# Nanobody edits against a bacterial DUF3467 protein

The site on this bacterial DUF3467 domain-containing protein mixes aromatic and aliphatic side chains with small polar ones, spread over strands, loops and a helix. A binder has to cover the greasy parts without leaving buried polar groups short of hydrogen-bond partners. All structures and outcomes here are computed predictions, and real binding may differ.

Target sequence: MTTKNDDVSTDVKAGEGAVPPEAVASKIIWNDSNMTSKYANVSNVATTSDEVMFLFGTSTAWNSAQKDVVVNLSDRIIMTPSAAKRFQQVLTRTLEEYEKKFGQLD

Starting nanobody: QVQLVEYGGGSVQAGGYLRLSCVASGSTFPFDLMGWYRQAPGKERELVASIIRNGETYYADSVKGRFTISRDNAKNTVYLQMNSLKPEDTAVYYCAANRGVLPYKIYWGQGTQVTVSS

Folding the sequences together gives this model.
């Protein structure tokens, strides 16, 4: 039998009584009421000392010696380097789970 | 394994029309870019039209206004409606598809002959 005791004692027994903050679990609420959806088949990543920038867009041209390839950029998303590292970790895990269900990606 | 199979080629008179289709099978993953190349005797293979998964398209200048590309993502199928055909459109038409931008593997069909006579 494992102890479970809770060590919710760490925070906040701020003297209130009925519902200490630790007893009420925080939830993440994903509000998508203003979100838009975009398709991208090209992405690029650049950095400065302070920021990581993700560029997203589309190209309808294949690699061909006949013409320059045009990429139409639609979005730039900027993160701190630490947030970008977290994003990398989440993406890696999500794709590993995808590959377990559907097969290894090329 | 992935296979692309073209349908709808044939012979028509100038001014006529044909509709090509290409069905992709053997893939559990969506294709991003699908399209059509053509190669006439003695010429290099050229891109005719392409379409990415969200519906954006490209057309070679020589076919704009006459050809329309479309796709059905649920069926992994791409279509080429070819109207107002000219003898210059005579070629083998190849379906092509890829799953990603770079690096990518291009999957090719075997080709279907389109012949337009005067």
């Amino acid at each position: 039998m494992t102890t479970k005791n809770d060590d919710v004692s760490t925070d906040v027994k701020a003297g209130e009584g009925a519902v200490p903050p630790e007893a009420v679990a925080s939830k993440i609420i994903w509000n998508d009421s203003n979100m838009t959806s975009k398709y991208a088949n090209v992405s690029n990543v650049a950095t400065t000392s302070d920021e990581v920038m993700f560029l997203f867009g589309t190209s309808t041209a294949w690699n061909s010696a006949q013409k320059d390839v045009v990429v139409n950029l639609s979005d730039r998303i900027i993160m701190t380097p630490s947030a970008a590292k977290r994003f990398q970790q989440v993406l890696t895990r999500t794709l590993e789970e995808y590959e377990k269900k559907f097969g290894q990606l090329d | 394994q992935v296979q692309l199979v073209e349908y709808g080629g044939g012979s028509v008179q100038a001014g006529g029309y044909l509709r090509l289709s290409c069905v992709a099978s053997g893939s559990t993953f969506p294709f991003d870019l699908m399209g059509w190349y053509r190669q006439a005797p003695g010429k290099e293979r050229e891109l005719v039209a392409s379409i990415i998964r969200n519906g954006e398209t490209y057309y070679a200048d020589s076919v704009k206004g006459r050809f329309t590309i479309s796709r059905d993502n649920a069926k992994n199928t791409v279509y080429l409606q070819m109207n107002s055909l000219k003898p210059e459109d005579t070629a083998v038409y190849y379906c092509a598809a890829n799953r990603g931008v770079l690096p990518y593997k291009i999957y090719w069909g075997q080709g279907t002959q389109v012949t337009v006579s005067s």

Numbering is sequential along each chain and follows no antibody scheme. Edits always belong to the binder, and each candidate is compared with the baseline, the best design so far.

At the start, binder F29 in CDR1 lies against the target's C-terminal helix and tail, while D32 hydrogen-bonds to target Y39 and N41. CDR2 covers target Y39, T58 and T60. Binder L33, Y37, A96 and I106 gather around target W62.

## F29Y and I106T

With F29Y and I106T, predicted affinity is about unchanged, and the baseline stays. The phenylalanine rests on target Y98, F102, G103, Q104 and L105, whereas tyrosine keeps only L105. In CDR3, threonine trades packing on target W62 for a hydrogen bond to target N63, which may offset the lost packing.

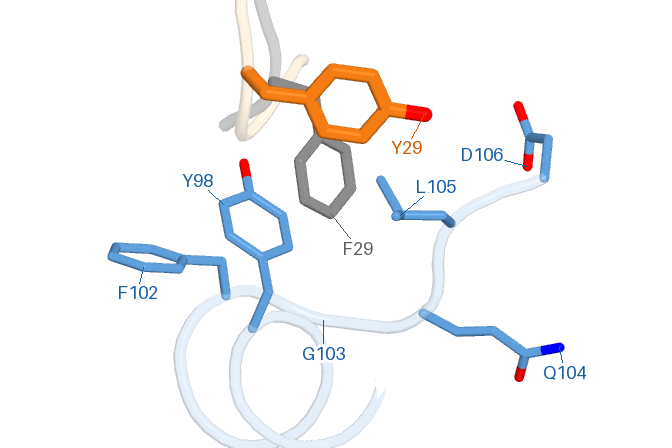
F29Y beside target Y98 and F102 through D106, with the old side chain gray, the new one orange and target residues blue. Only one of the repeated predictions is pictured each time, with dashes for its possible hydrogen bonds; the description keeps to bonds found in a majority of the models.

## D32G, L102I and Y107I

The candidate carrying D32G, L102I and Y107I falls far behind in the prediction, with no reliable pose. Glycine removes the carboxylate that bonds to target Y39 and N41, a plausible cause. However, the two CDR3 edits also alter residues beside target N63 and D106.

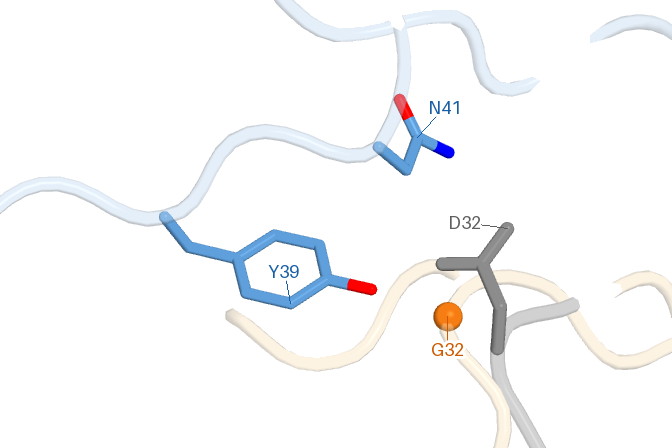
D32G with target Y39 and N41.

## I52H and T57H

Together, I52H and T57H are predicted to be very harmful, leaving the complex without a dependable arrangement. In CDR2, I52 fits against target Y39, T58 and T60, while T57 only grazes T60. A flat, polar imidazole may be a poor substitute for the branched hydrocarbon at 52.

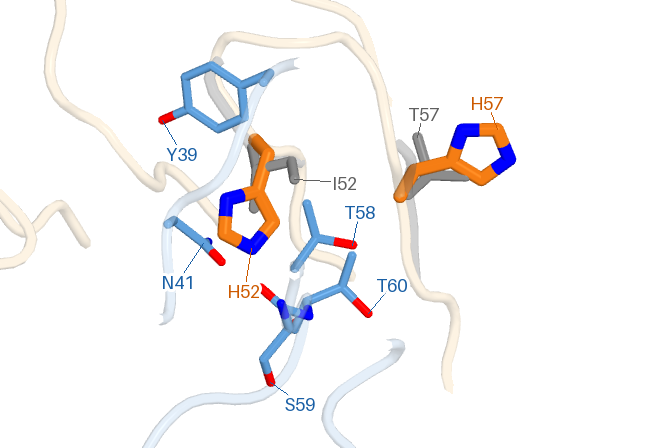
I52H and T57H laid onto the earlier pose, with target Y39, N41, T58, S59 and T60.

## L33S, N54G and V101W

Combining L33S, N54G and V101W comes out ahead in the prediction, and all three enter the baseline. In CDR3, tryptophan keeps valine's packing on target N41 and V42 and extends it to S59, V69 and V71. It also hydrogen-bonds to target S59 and the backbone of A61. A large ring with a polar NH suits this mixed surface and probably drives the gain. Serine at 33 keeps target W62 but loses T60, and glycine at 54 largely withdraws from target Y39.

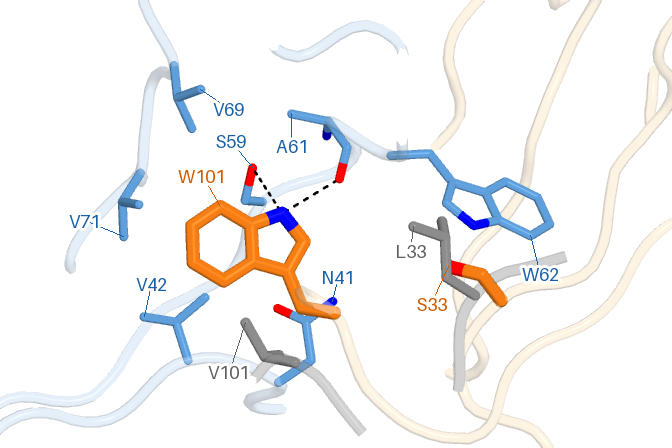
V101W and L33S with target N41, V42, S59, A61, W62, V69 and V71.

## G54N and W101V

Reverting with G54N and W101V lowers predicted affinity. Asparagine returns to target Y39, but valine holds no consistent contact, and binder E56 loses its packing on target T60. The earlier gain therefore seems to need W101, G54 or both, since S33 alone does not sustain it.

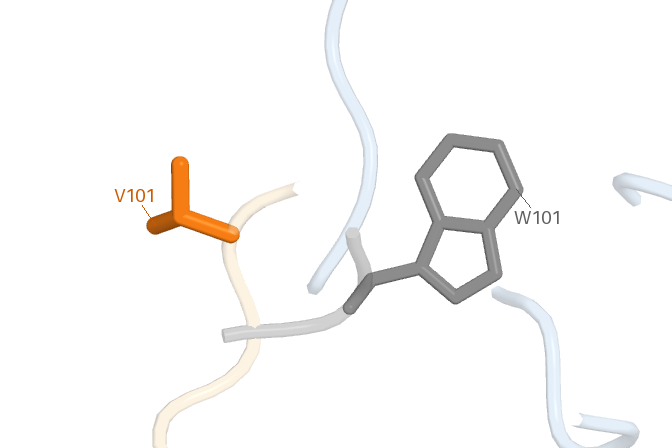
W101V, with the old binder laid onto the new pose and no target residue near enough to draw.

## F29L and Y104K

The pair F29L and Y104K outperforms the baseline in silico and is carried forward. Leucine keeps the hydrophobic contacts with target Y98, F102 and L105, giving up G103, and binder T28 gains a hydrogen bond to the backbone of target F102. In CDR3, lysine loses tyrosine's packing and backbone hydrogen bond at target D106 and finds no stable partner. Binder W101 also loses its bond to target A61. Leucine may fit the patch better, but the contacts do not fully explain the gain.

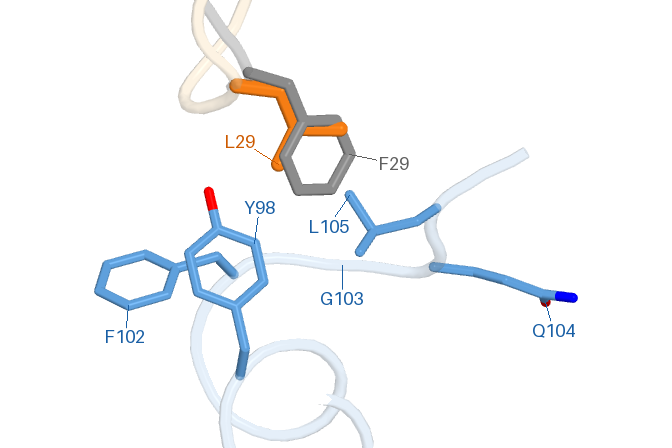
F29L with target Y98, F102, G103, Q104 and L105.

## L29A and R53L

Introducing L29A and R53L is predicted to be harmful. Alanine no longer holds target Y98, F102 or L105, whereas leucine at 53 packs on target Y39 as arginine does. Binder W101 regains its bond to target A61, but the shortened side chain at 29 probably costs more.

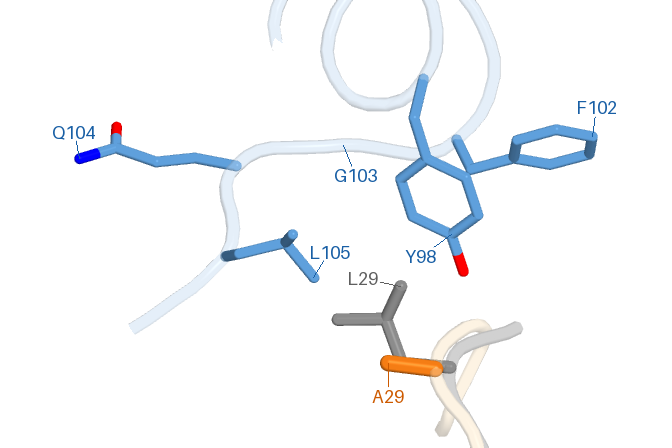
L29A with target Y98, F102, G103, Q104 and L105.

## L29Y and G54K

With L29Y and G54K, the candidate underperforms in silico despite added polar contacts. Tyrosine keeps target Y98 and L105 and hydrogen-bonds to target D106 and the backbones of Q104 and D106, but loses F102. Lysine reaches target Y39, and binder R99 forms a salt bridge with target D106. Bonds to a chain end may gain little over bonds to water, though the lysine could also be responsible.

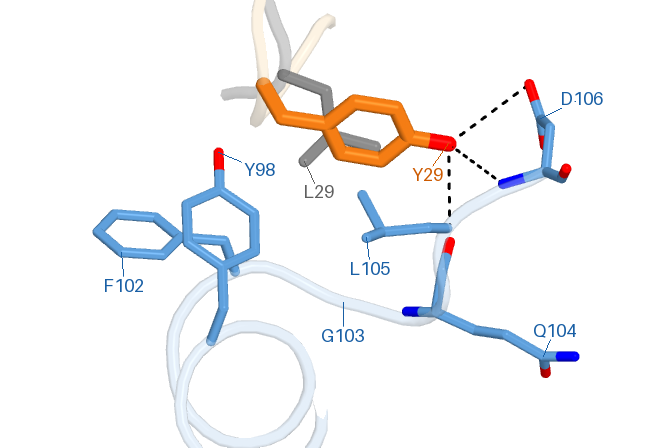
L29Y with target Y98 and F102 through D106.

## S33E, G35R and N98S

Predicted affinity is far lower with S33E, G35R and N98S, and no trustworthy pose emerges. All three binder positions border target W62, with S33 and N98 packed against it. Larger, charged side chains at 33 and 35 probably crowd the indole and are costly to bury.

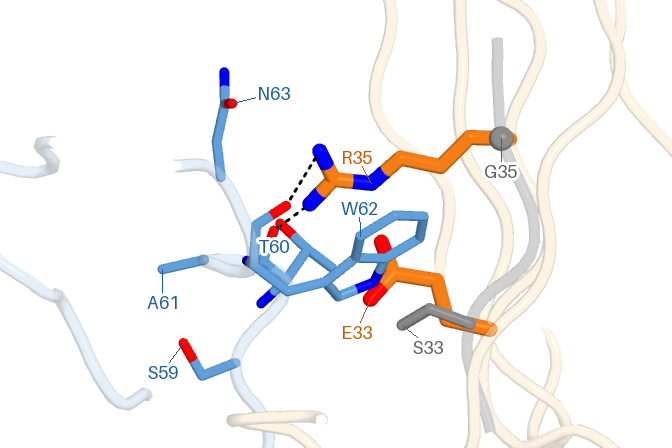
S33E and G35R with target S59 through N63.

## L29M, P30V and A97D

The set L29M, P30V and A97D ends up far behind in the prediction, its placement uncertain. Methionine preserves the hydrophobic character that faces target Y98, F102 and L105. The other edits look more disruptive: valine removes a proline that may shape CDR1, and aspartate puts a charge at the base of CDR3, near target W62.

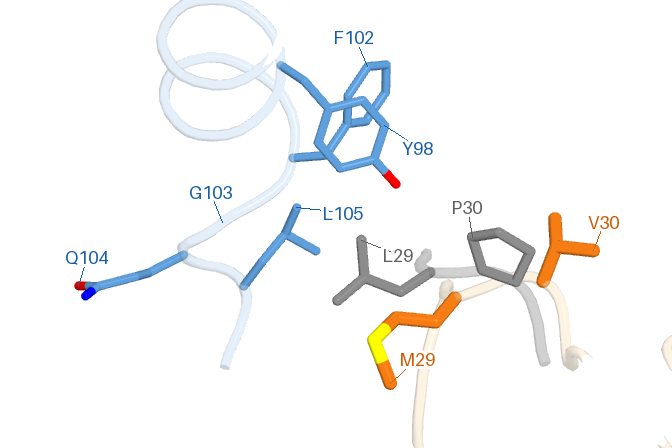
L29M and P30V with target Y98, F102, G103, Q104 and L105.

## D32Q and T57Q

D32Q with T57Q underperforms badly in silico and yields no convincing complex. Binder T57 only brushes target T60, so suspicion falls on position 32. Glutamine can hydrogen-bond, but it is longer and neutral, and may miss the geometry that aspartate finds with target Y39 and N41.

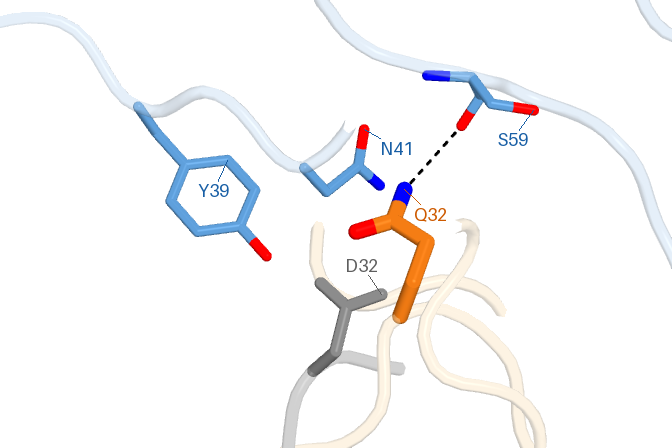
D32Q with target Y39, N41 and S59.

## P30V, D32F and A97L

Together, P30V, D32F and A97L sharply lower predicted affinity and leave the pose unresolved. Phenylalanine cannot replace aspartate's hydrogen bonds to target Y39 and N41. Binder P30 and A97 only skim target Y98 and W62, respectively, but replacing them could distort their loops.

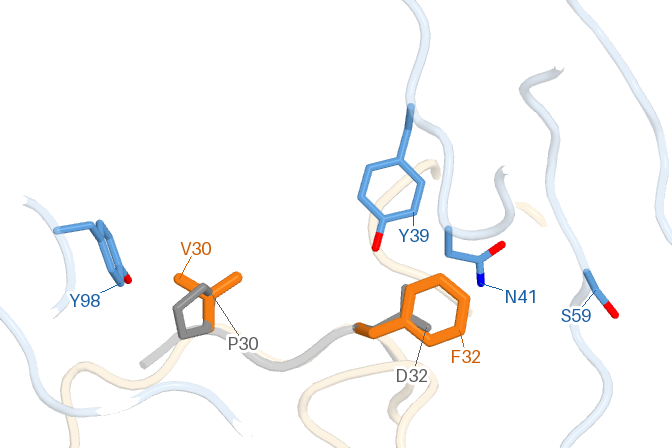
D32F and P30V laid onto the earlier pose, with target Y39, N41, S59 and Y98.

## L29S and G54Y

The edits L29S and G54Y are predicted to be very harmful. Small, polar serine loses target F102 and scarcely reaches Y98 and L105, probably leaving that hydrophobic patch poorly covered. Tyrosine at 54 packs on target Y39 without rescuing the candidate.

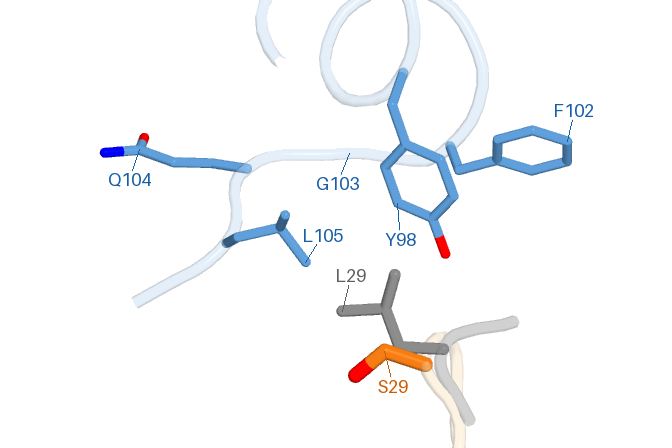
L29S with target Y98, F102, G103, Q104 and L105.

## T28D, G54A and Y58T

With T28D, G54A and Y58T, the candidate comes out behind in the prediction. Aspartate at 28 loses the hydrogen bond to the backbone of target F102, perhaps because it lacks threonine's hydroxyl donor. Threonine at 58 still meets target T60, though with a smaller side chain. Alanine adds contact with target Y39 but restricts a CDR2 backbone that may need glycine's freedom.

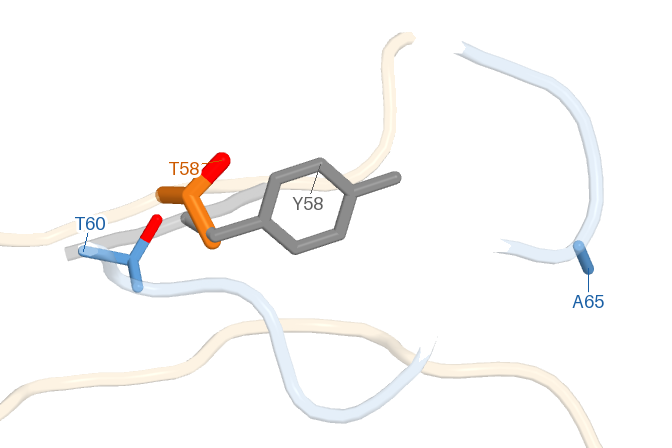
Y58T with target T60 and A65.

## D32Y and W101M

Predicted affinity drops steeply with D32Y and W101M, and the binder has no well-defined placement. Both edits affect residues that meet target N41. Tyrosine replaces a compact carboxylate with a bulky ring, while methionine lacks tryptophan's broad face and its donor for target S59. Either loss could be enough.

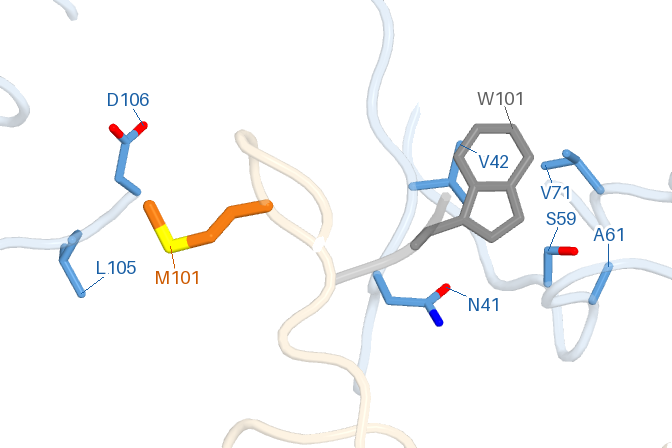
W101M laid onto the earlier pose, with target N41, V42, S59, A61, V71, L105 and D106.

## P30L, R53M and I106T

The combination P30L, R53M and I106T underperforms heavily in silico, with no credible pose. Binder R53 packs on target Y39 and I106 on target W62. Since I106T appears earlier in a harmless pair, and methionine could plausibly keep the packing at 53, losing the CDR1 proline is the likelier cause.

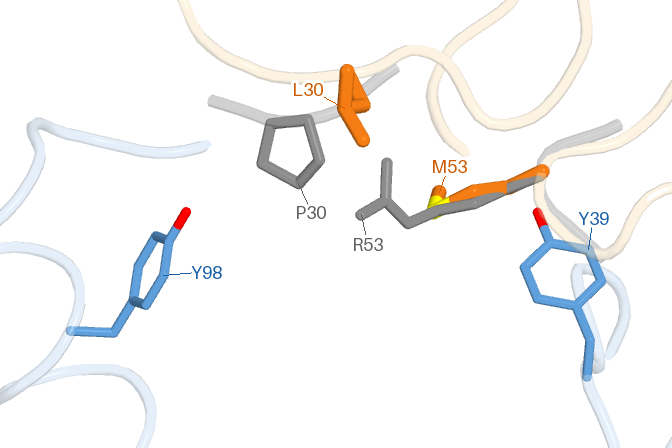
R53M and P30L with target Y39 and Y98.

## L29I and G54R

Pairing L29I with G54R gives lower predicted affinity. Isoleucine retains target L105 but loses Y98 and F102, suggesting that branching close to the backbone fits less well than leucine's shape. Arginine packs on target Y39 and binder W101 recovers its bond to target A61, without making up the difference.

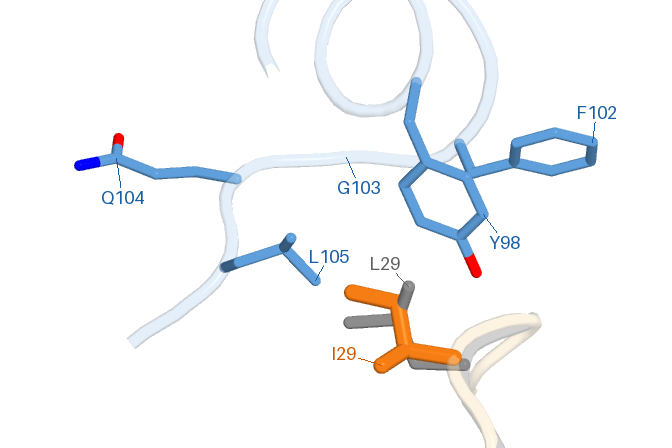
L29I with target Y98, F102, G103, Q104 and L105.

## T57P and P103A

T57P and P103A are predicted to be helpful together, and both join the baseline. Like threonine, proline at 57 only grazes target T60, and alanine at 103 gains just a faint contact with target N63. The larger changes lie elsewhere: binder L47 now packs on target A65, binder Y58 on target Q66, and binder L102 on target W62. Hydrogen bonds from binder T28 to target F102 and from binder E56 to target N72 disappear. Adding one proline and removing another may reseat the binder against the target's W62 loop.

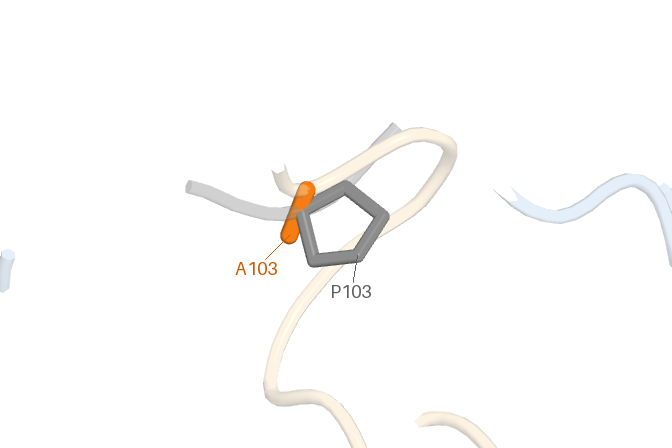
P103A, with no target residue near enough to draw.

## G54L and L102I

The candidate with G54L and L102I lands far behind in the prediction. Leucine at 102 packs on target A61 and W62, whereas isoleucine holds no lasting contact. Binder L47 also loses target W62 and A65, and binder E56 loses its bond to target T58. In exchange, L54 meets target Y39, binder S50 bonds to the backbone of target T60, and binder R99 pairs with target D106. The weaker enclosure of W62 probably outweighs these additions.

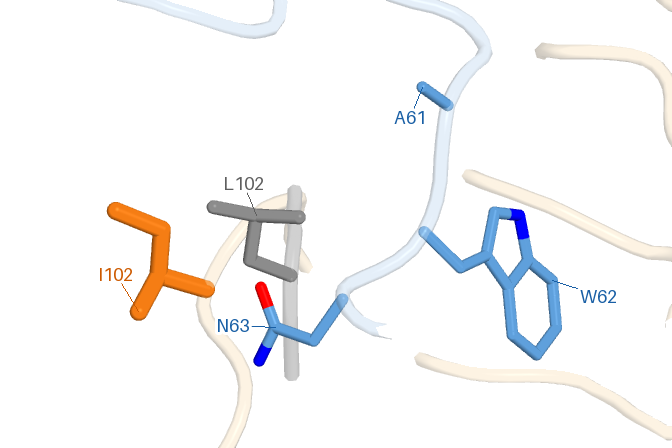
L102I with target A61, W62 and N63.

## What the predictions favor at this site

The best design carries F29L, L33S, N54G, T57P, V101W, P103A and Y104K. It comes out far ahead of the start in the prediction, with a confidently modelled interface.

Final sequence: QVQLVEYGGGSVQAGGYLRLSCVASGSTLPFDSMGWYRQAPGKERELVASIIRGGEPYYADSVKGRFTISRDNAKNTVYLQMNSLKPEDTAVYYCAANRGWLAKKIYWGQGTQVTVSS

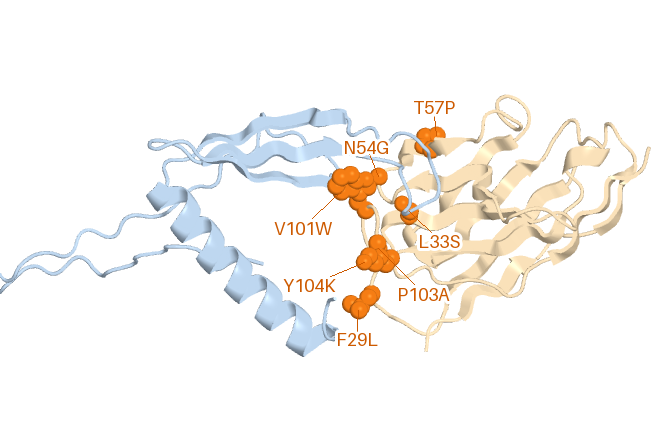
The final complex, with the target pale blue, the binder pale orange and side chains that differ from the start as orange spheres.

Every candidate combines edits, so preferences at single positions remain inferences. The predictions favor a close, uncharged enclosure for target W62, formed by binder S33, Y37, L47, S50, A96, N98, L102 and I106. Candidates with charges at 33, 35 or 97, or isoleucine at 102, fare very poorly.

Binder 101 appears to want tryptophan, which spans target N41, V42, V69 and V71 and hydrogen-bonds to S59. Position 29 favors leucine against target Y98, F102 and L105. Phenylalanine also covers that patch, while alanine, serine, isoleucine and tyrosine cover it less fully.

Aspartate at binder 32 supplies the hydrogen bonds to target Y39 and N41, and every candidate replacing it loses a reliable pose. The same holds for P30 and for the one candidate replacing I52, the branched hydrophobe over target Y39, T58 and T60.

Finally, the predictions favor glycine at binder 54, along with P57 and A103, probably for loop shape. Larger residues at 54 and added polar contacts to target D106 appear only in candidates that fall behind, so neither is worth trading for the hydrophobic packing.